# Nanobody design against Biomphalaria mitochondrial fission process protein 1

The target is mitochondrial fission process protein 1 from Biomphalaria, or possibly one domain of it.

Target sequence: MDGFRIFPVRHIGHTWAINEALIEIILPEHINFCYVVTGIYVVSHAVWNGFRAPENGIIRIADTFLFDGFASVILPTLLTSSVYRLSRRAFQGIAPRTFSVYFSTGLTMLALFSLCDYIDEFVDSILDVTVRTAMAVTETVV

Starting nanobody, numbered sequentially rather than by an antibody scheme: DVQLQASGGGSVQAGGSLRLSCVASQNISDYPFVGWYRQVPGSQRERVALIGRRVIIYAGSVEGRFTISRDNAKNSIYLQMNNLKPEDSAVYYCRAFDYDSYWGQGTQVTVSS

All structures here are predictions, and each outcome comes from comparing computed interfaces, not from measurement.

## The margins of the CDR loops

Trial 1 is I57→L in the binder's CDR2, where the isoleucine only grazes target T133 and V137. The variant is predicted to gain affinity for the target and becomes the working design. Leucine makes the same light contacts, and a few interactions elsewhere drop out, including the salt bridge from binder R53 to target D128. The contacts do not explain the gain.

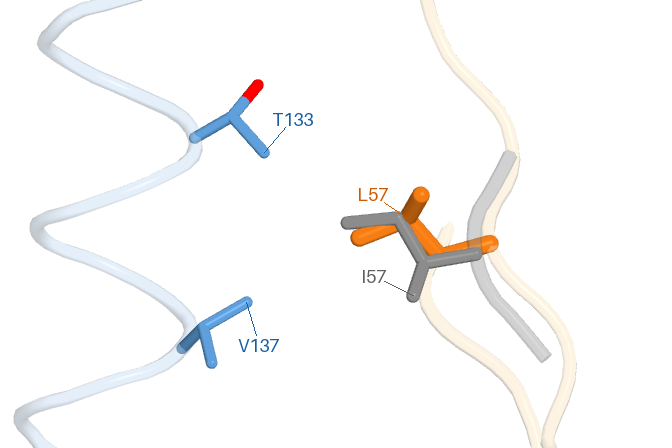
I57→L beside target T133 and V137, with the old side chain in gray, the new one in orange and target residues in blue. The close-ups each come from a single predicted structure, whose polar contacts are dashed; the discussion ignores those that don't recur across predictions.

Trial 2 is I28→L/S101→T. I28, in CDR1, has no consistent contact with the target, while S101, in CDR3, brushes target E139. Against the working design, the pair is predicted to make a better binder, and both mutations are carried forward. L28 stays clear of the target and T101 still just reaches E139, so the contacts offer no reason, and neither mutation can be credited alone.

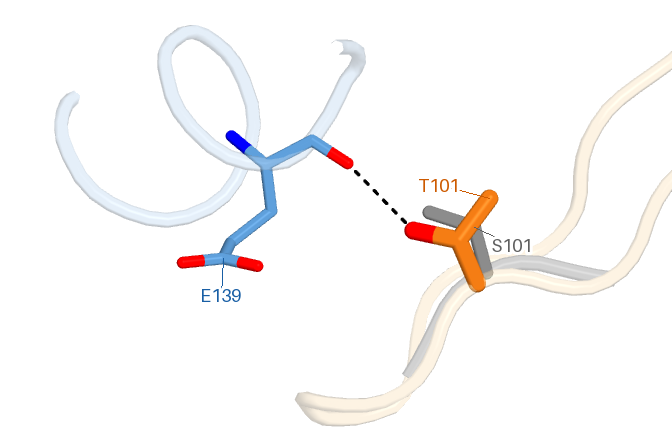
S101→T beside target E139.

## CDR2 and CDR3 along the target's C-terminal helix

Trial 3 is R95→S/F97→L in CDR3. R95 hydrogen-bonds to the backbone of target A136 and rests against T140, and F97 lies on target M135, A136 and E139. Next to the working design, the variant is modelled to bind far worse, and it is dropped. It cannot be placed reliably on the target. Serine is probably too short for arginine's hydrogen bond, and leucine lacks the broad face of the ring, but the two effects cannot be separated.

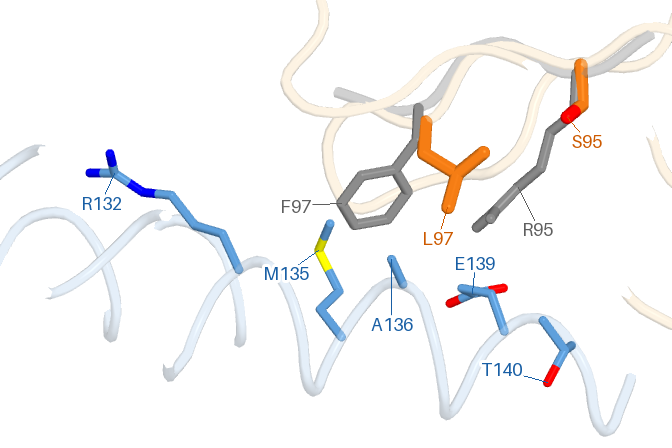
R95→S/F97→L with target R132, M135, A136, E139 and T140.

Trial 4 is L50→V in CDR2, where the leucine lightly touches target A136 and V137. The predicted strength of binding shrinks sharply, and L50 stays. The model finds no dependable binding position for the variant. Such light contacts hardly account for so large a loss. The shorter, β-branched valine may fail to reach this nonpolar patch, or may support the neighbouring binder side chains less well.

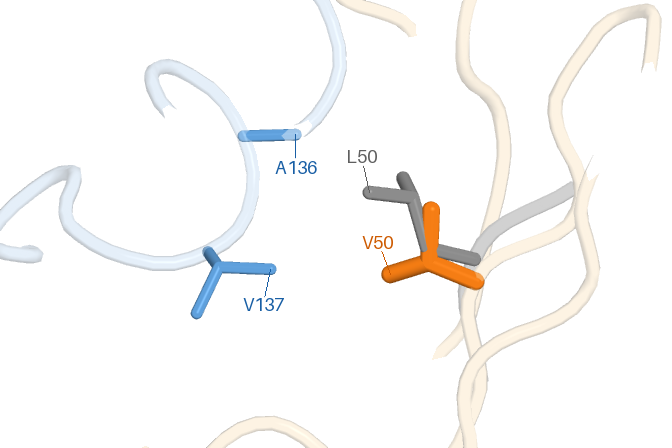
L50→V beside target A136 and V137.

Trial 5 is R54→K/F97→V. R54, in CDR2, lies against target S125 and D128, with a hydrogen bond to the serine and a salt bridge to the aspartate. F97 covers target M135, A136 and E139. The variant is expected to lose much of its affinity and is set aside.

K54 touches S125 and V129 without either polar bond, and V97 has no lasting contact. Binder R53 picks up a salt bridge to D128, but binder D100 loses part of its hold on the target's A53–N56 loop. Lysine may be unable to copy arginine's spread of hydrogen-bond donors, and valine may be too small to replace the ring. Either could be responsible.

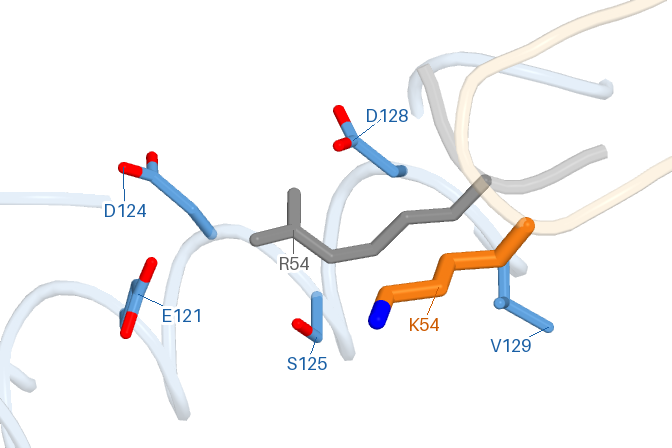
R54→K with target E121, D124, S125, D128 and V129.

## Binder positions flanking target R132

Trial 6 is F33→Y in CDR1, where the phenylalanine sits against target R132, T133 and A136. Against the working design, the mutation is predicted to leave a far poorer binder, and it is not kept. No trustworthy arrangement of the complex emerges. Tyrosine adds only a hydroxyl at the ring's tip, which suggests that this spot lacks either room or a hydrogen-bond partner for it.

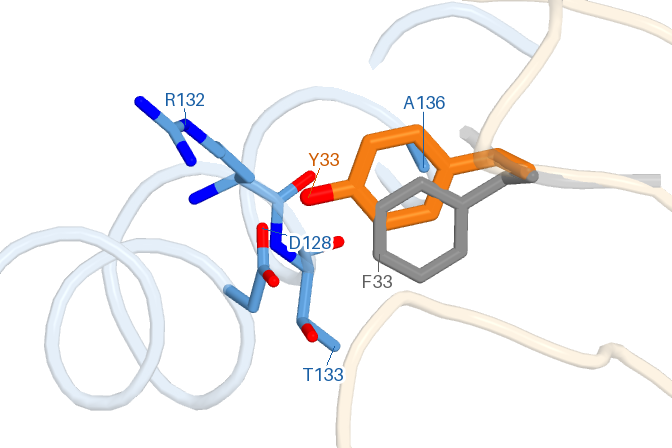
F33→Y, with the variant laid onto the earlier design's pose, among target D128, R132, T133 and A136.

Trial 7 is F33→D, which puts a short acidic side chain in place of the ring that meets target R132, T133 and A136. In the model this variant binds far worse than the working design, so F33 remains. D33 touches only A136 and forms no salt bridge with R132, while binder V55 gains a contact with target V129. The site seems to need broad nonpolar coverage, which an opposite charge near the arginine does not replace.

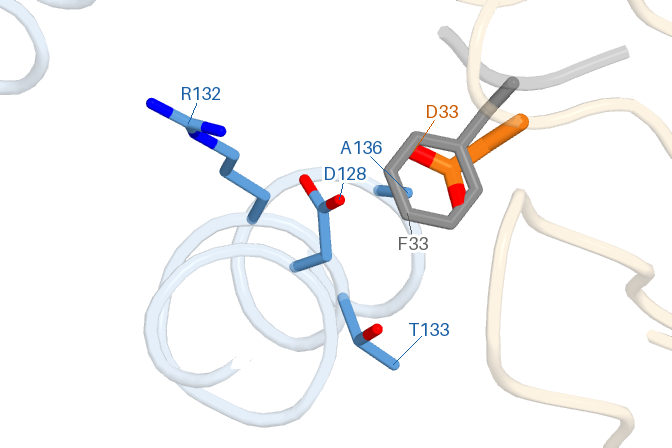
F33→D with target D128, R132, T133 and A136.

Trial 8 is L50→V/Y99→W. L50 skims target A136 and V137. Y99, in CDR3, nestles among target I59, R60, D63 and M135, hydrogen-bonding to D63 and, through its own backbone, to N56. Computed binding strength falls steeply, and the pair is discarded. The variant has no well-defined position on the target. Tryptophan lacks the tyrosine hydroxyl and could crowd the site, but L50→V alone already has a comparable effect, so the trial says little about W99.

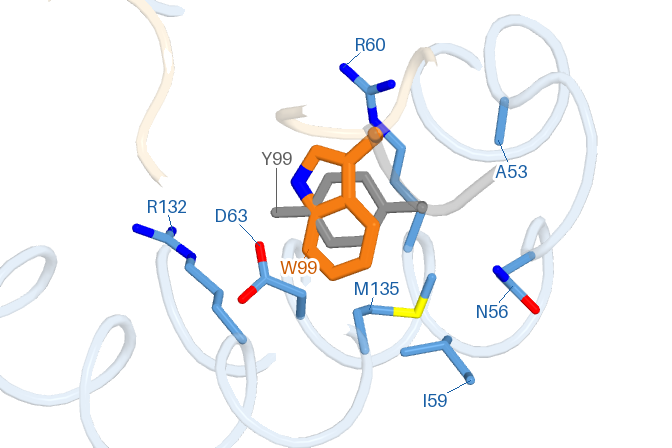
Y99→W with target A53, N56, I59, R60, D63, R132 and M135.

Trial 9 is R54→N/Y99→R. It replaces the arginine that bonds to target S125 and D128, and the tyrosine that sits among target I59, R60, D63 and M135. The variant is predicted to lose a great deal of affinity, and the working design stands.

The binder shifts on the target. N54 now hydrogen-bonds to T133 and the backbone of V129. R99 lies against R60 and R132 and forms a salt bridge with D124, but its positive charge is close to those of target R5, R60 and R132. Repulsion there and the loss of the original contacts at both positions are plausible causes, though neither mutation is isolated.

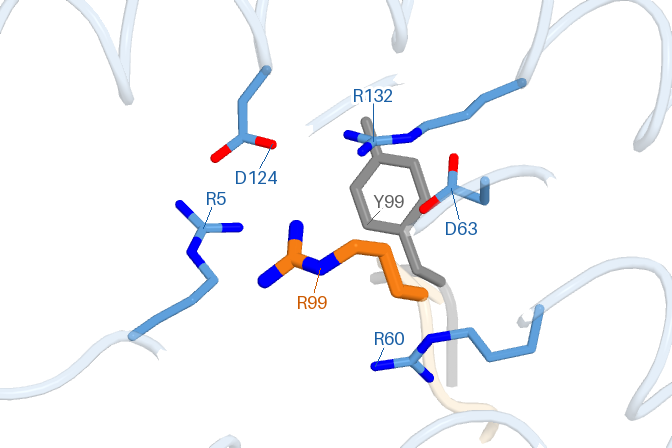
Y99→R, with the old binder laid onto the new pose, among target R5, R60, D63, D124 and R132.

## CDR1 and CDR3 between target R60 and A136

Trial 10 is F33→W, enlarging the ring that rests on target R132, T133 and A136. It is predicted to make a poorer binder than the working design and is left behind. W33 keeps the same partners, and binder D98 gains bonds to target R60. However, binder R95 loses its hydrogen bond to A136, and F97 loses touch with M135 and E139. The larger ring apparently covers the patch at the price of displacing its CDR3 neighbours, which may be why the loss is milder than with tyrosine or aspartate.

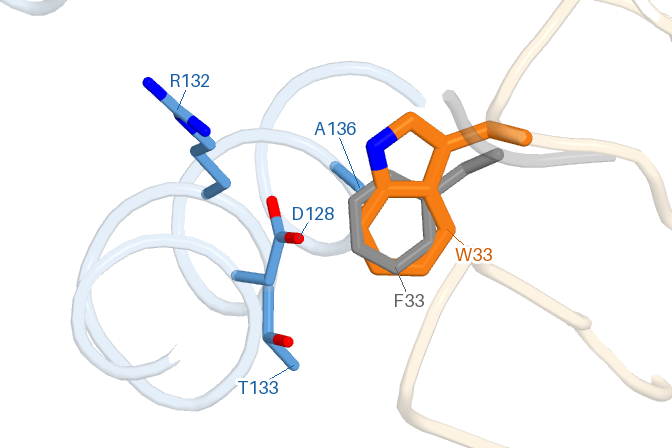
F33→W with target D128, R132, T133 and A136.

Trial 11 is F97→R, at the CDR3 ring lying on target M135, A136 and E139. Next to the working design, the variant is computed to bind far worse, and F97 is retained. The model cannot settle on how it docks. Arginine could in principle pair with E139, but it puts a flexible, charged group on the nonpolar surface of M135 and A136. This single mutation suggests that the ring matters in its own right, consistent with the leucine and valine trials.

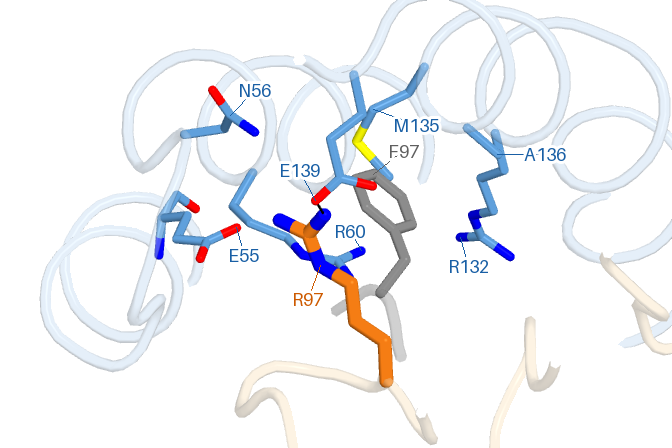
F97→R with target E55, N56, R60, R132, M135, A136 and E139.

Trial 12 is D98→L in CDR3, where the aspartate makes only glancing contact with target A53 and R60. Expected binding strength drops heavily, and the mutation is not adopted. No reliable complex is predicted. In the starting design D98 forms a salt bridge with R60, so its charge may matter even when the contact looks faint. Aspartate may also help shape the CDR3 turn.

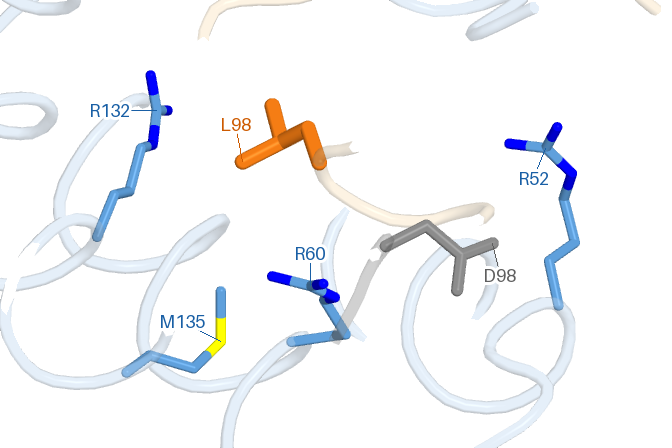
D98→L with target R52, R60, R132 and M135.

Trial 13 is F33→T, a small polar side chain in place of the ring against target R132, T133 and A136. The variant is predicted to give up much of its affinity and goes no further. T33 reaches only A136. Binder P32 now meets R132 and binder R53 pairs with D128, while binder R47 loses target V137 and D100 loses A53. As with aspartate, the side chain is probably too small to span the patch.

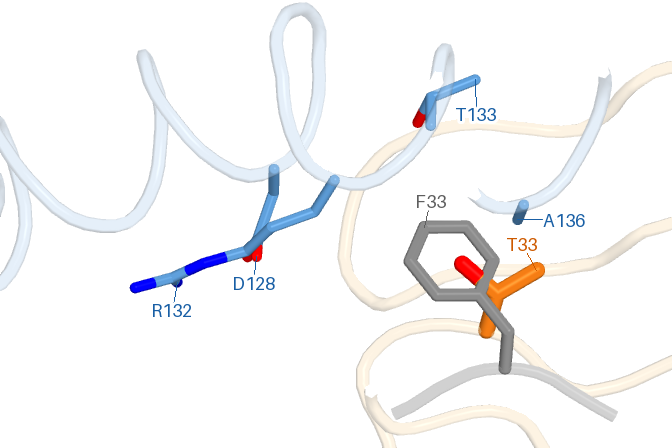
F33→T with target D128, R132, T133 and A136.

Trial 14 is Y99→N. The tyrosine contacts target I59, R60, D63 and M135, with hydrogen bonds to D63 and N56. The mutation is predicted to leave a much poorer binder than the working design, so Y99 stays. N99 keeps only the bond from its backbone to N56, and the neighbouring D100 loses its contact with target A53 and its bond to the N56 backbone. Asparagine appears too short to fill the space or reach D63.

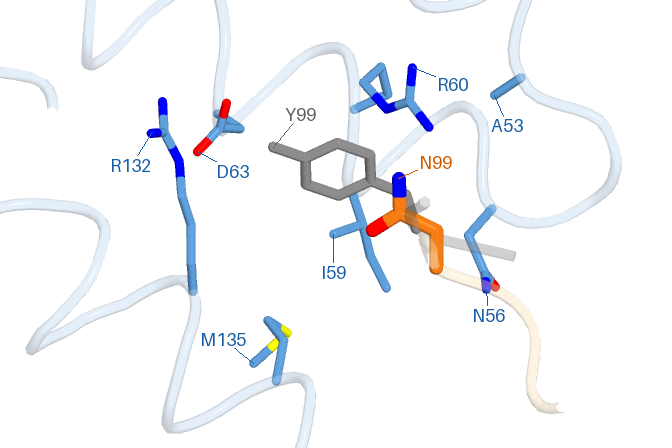
Y99→N with target A53, N56, I59, R60, D63, R132 and M135.

Trial 15 is P32→Y in CDR1, where the proline has no regular contact with the target. The variant is modelled to bind better than the working design and replaces it. Y32 lies against target R132. Binder R53 regains its salt bridge with D128, V55 meets V129, and the D98 backbone bonds to R60, although D100 loses A53. An aromatic ring suits arginine's flat, charged end, and this one adds contact while leaving F33 in place. Removing proline may also let the loop adjust.

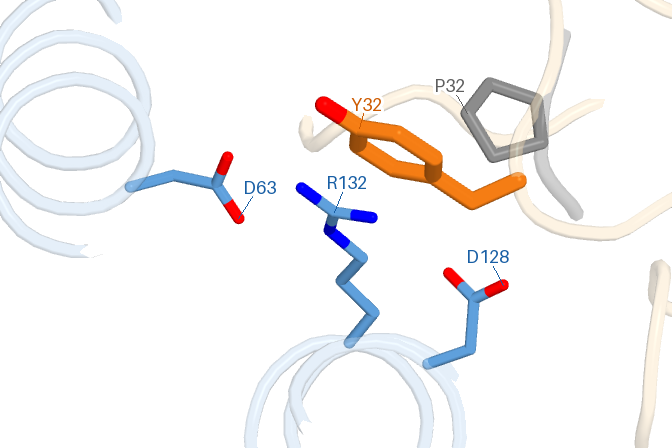
P32→Y with target D63, D128 and R132.

## What the target wants from a binder

The best design overall carries I28→L/P32→Y/I57→L/S101→T. It is predicted to bind far better than the starting nanobody, with a confidently modelled interface.

Final sequence: DVQLQASGGGSVQAGGSLRLSCVASQNLSDYYFVGWYRQVPGSQRERVALIGRRVILYAGSVEGRFTISRDNAKNSIYLQMNNLKPEDSAVYYCRAFDYDTYWGQGTQVTVSS

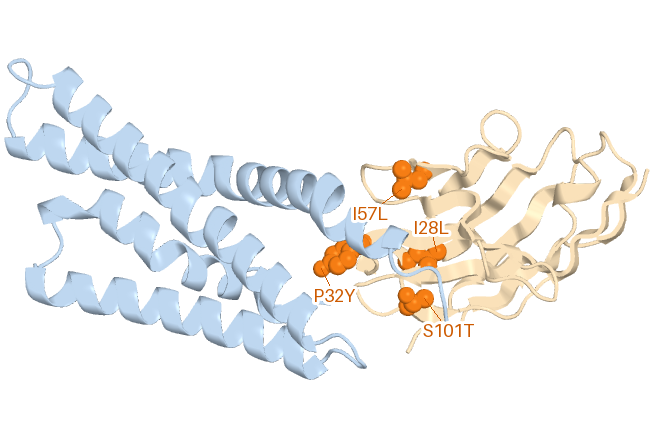
The final complex, with the target in pale blue, the binder in pale orange and the side chains that differ from the start as orange spheres.

The predictions favor aromatic rings along the target's R132–A136 stretch: binder Y32 against R132, F33 across R132, T133 and A136, and F97 on M135 and A136. They also favor tyrosine at 99, which fills the space among target I59, R60, R132 and M135 and hydrogen-bonds to D63.

Complementary charges surround these rings. Binder R53 and R54 meet target D128, R54 also reaches E121, and R95 pairs with E139 while bonding to the A136 backbone. The arginines at 54 and 95 are changed only alongside other mutations, so their individual worth is less certain. Binder D98 and D100 both pair with target R60, and D100 also holds the P54–N56 loop.

The predictions disfavor shrinking, enlarging or hydroxylating F33, putting arginine at 97, making D98 hydrophobic, and shortening L50 or Y99. A positive charge at 99 is also suspect, given the target arginines nearby. The gains come from conservative changes at the margins and from a new ring at a position that had no steady contact. Faint contact alone does not make a position safe to change, as L50 and D98 show.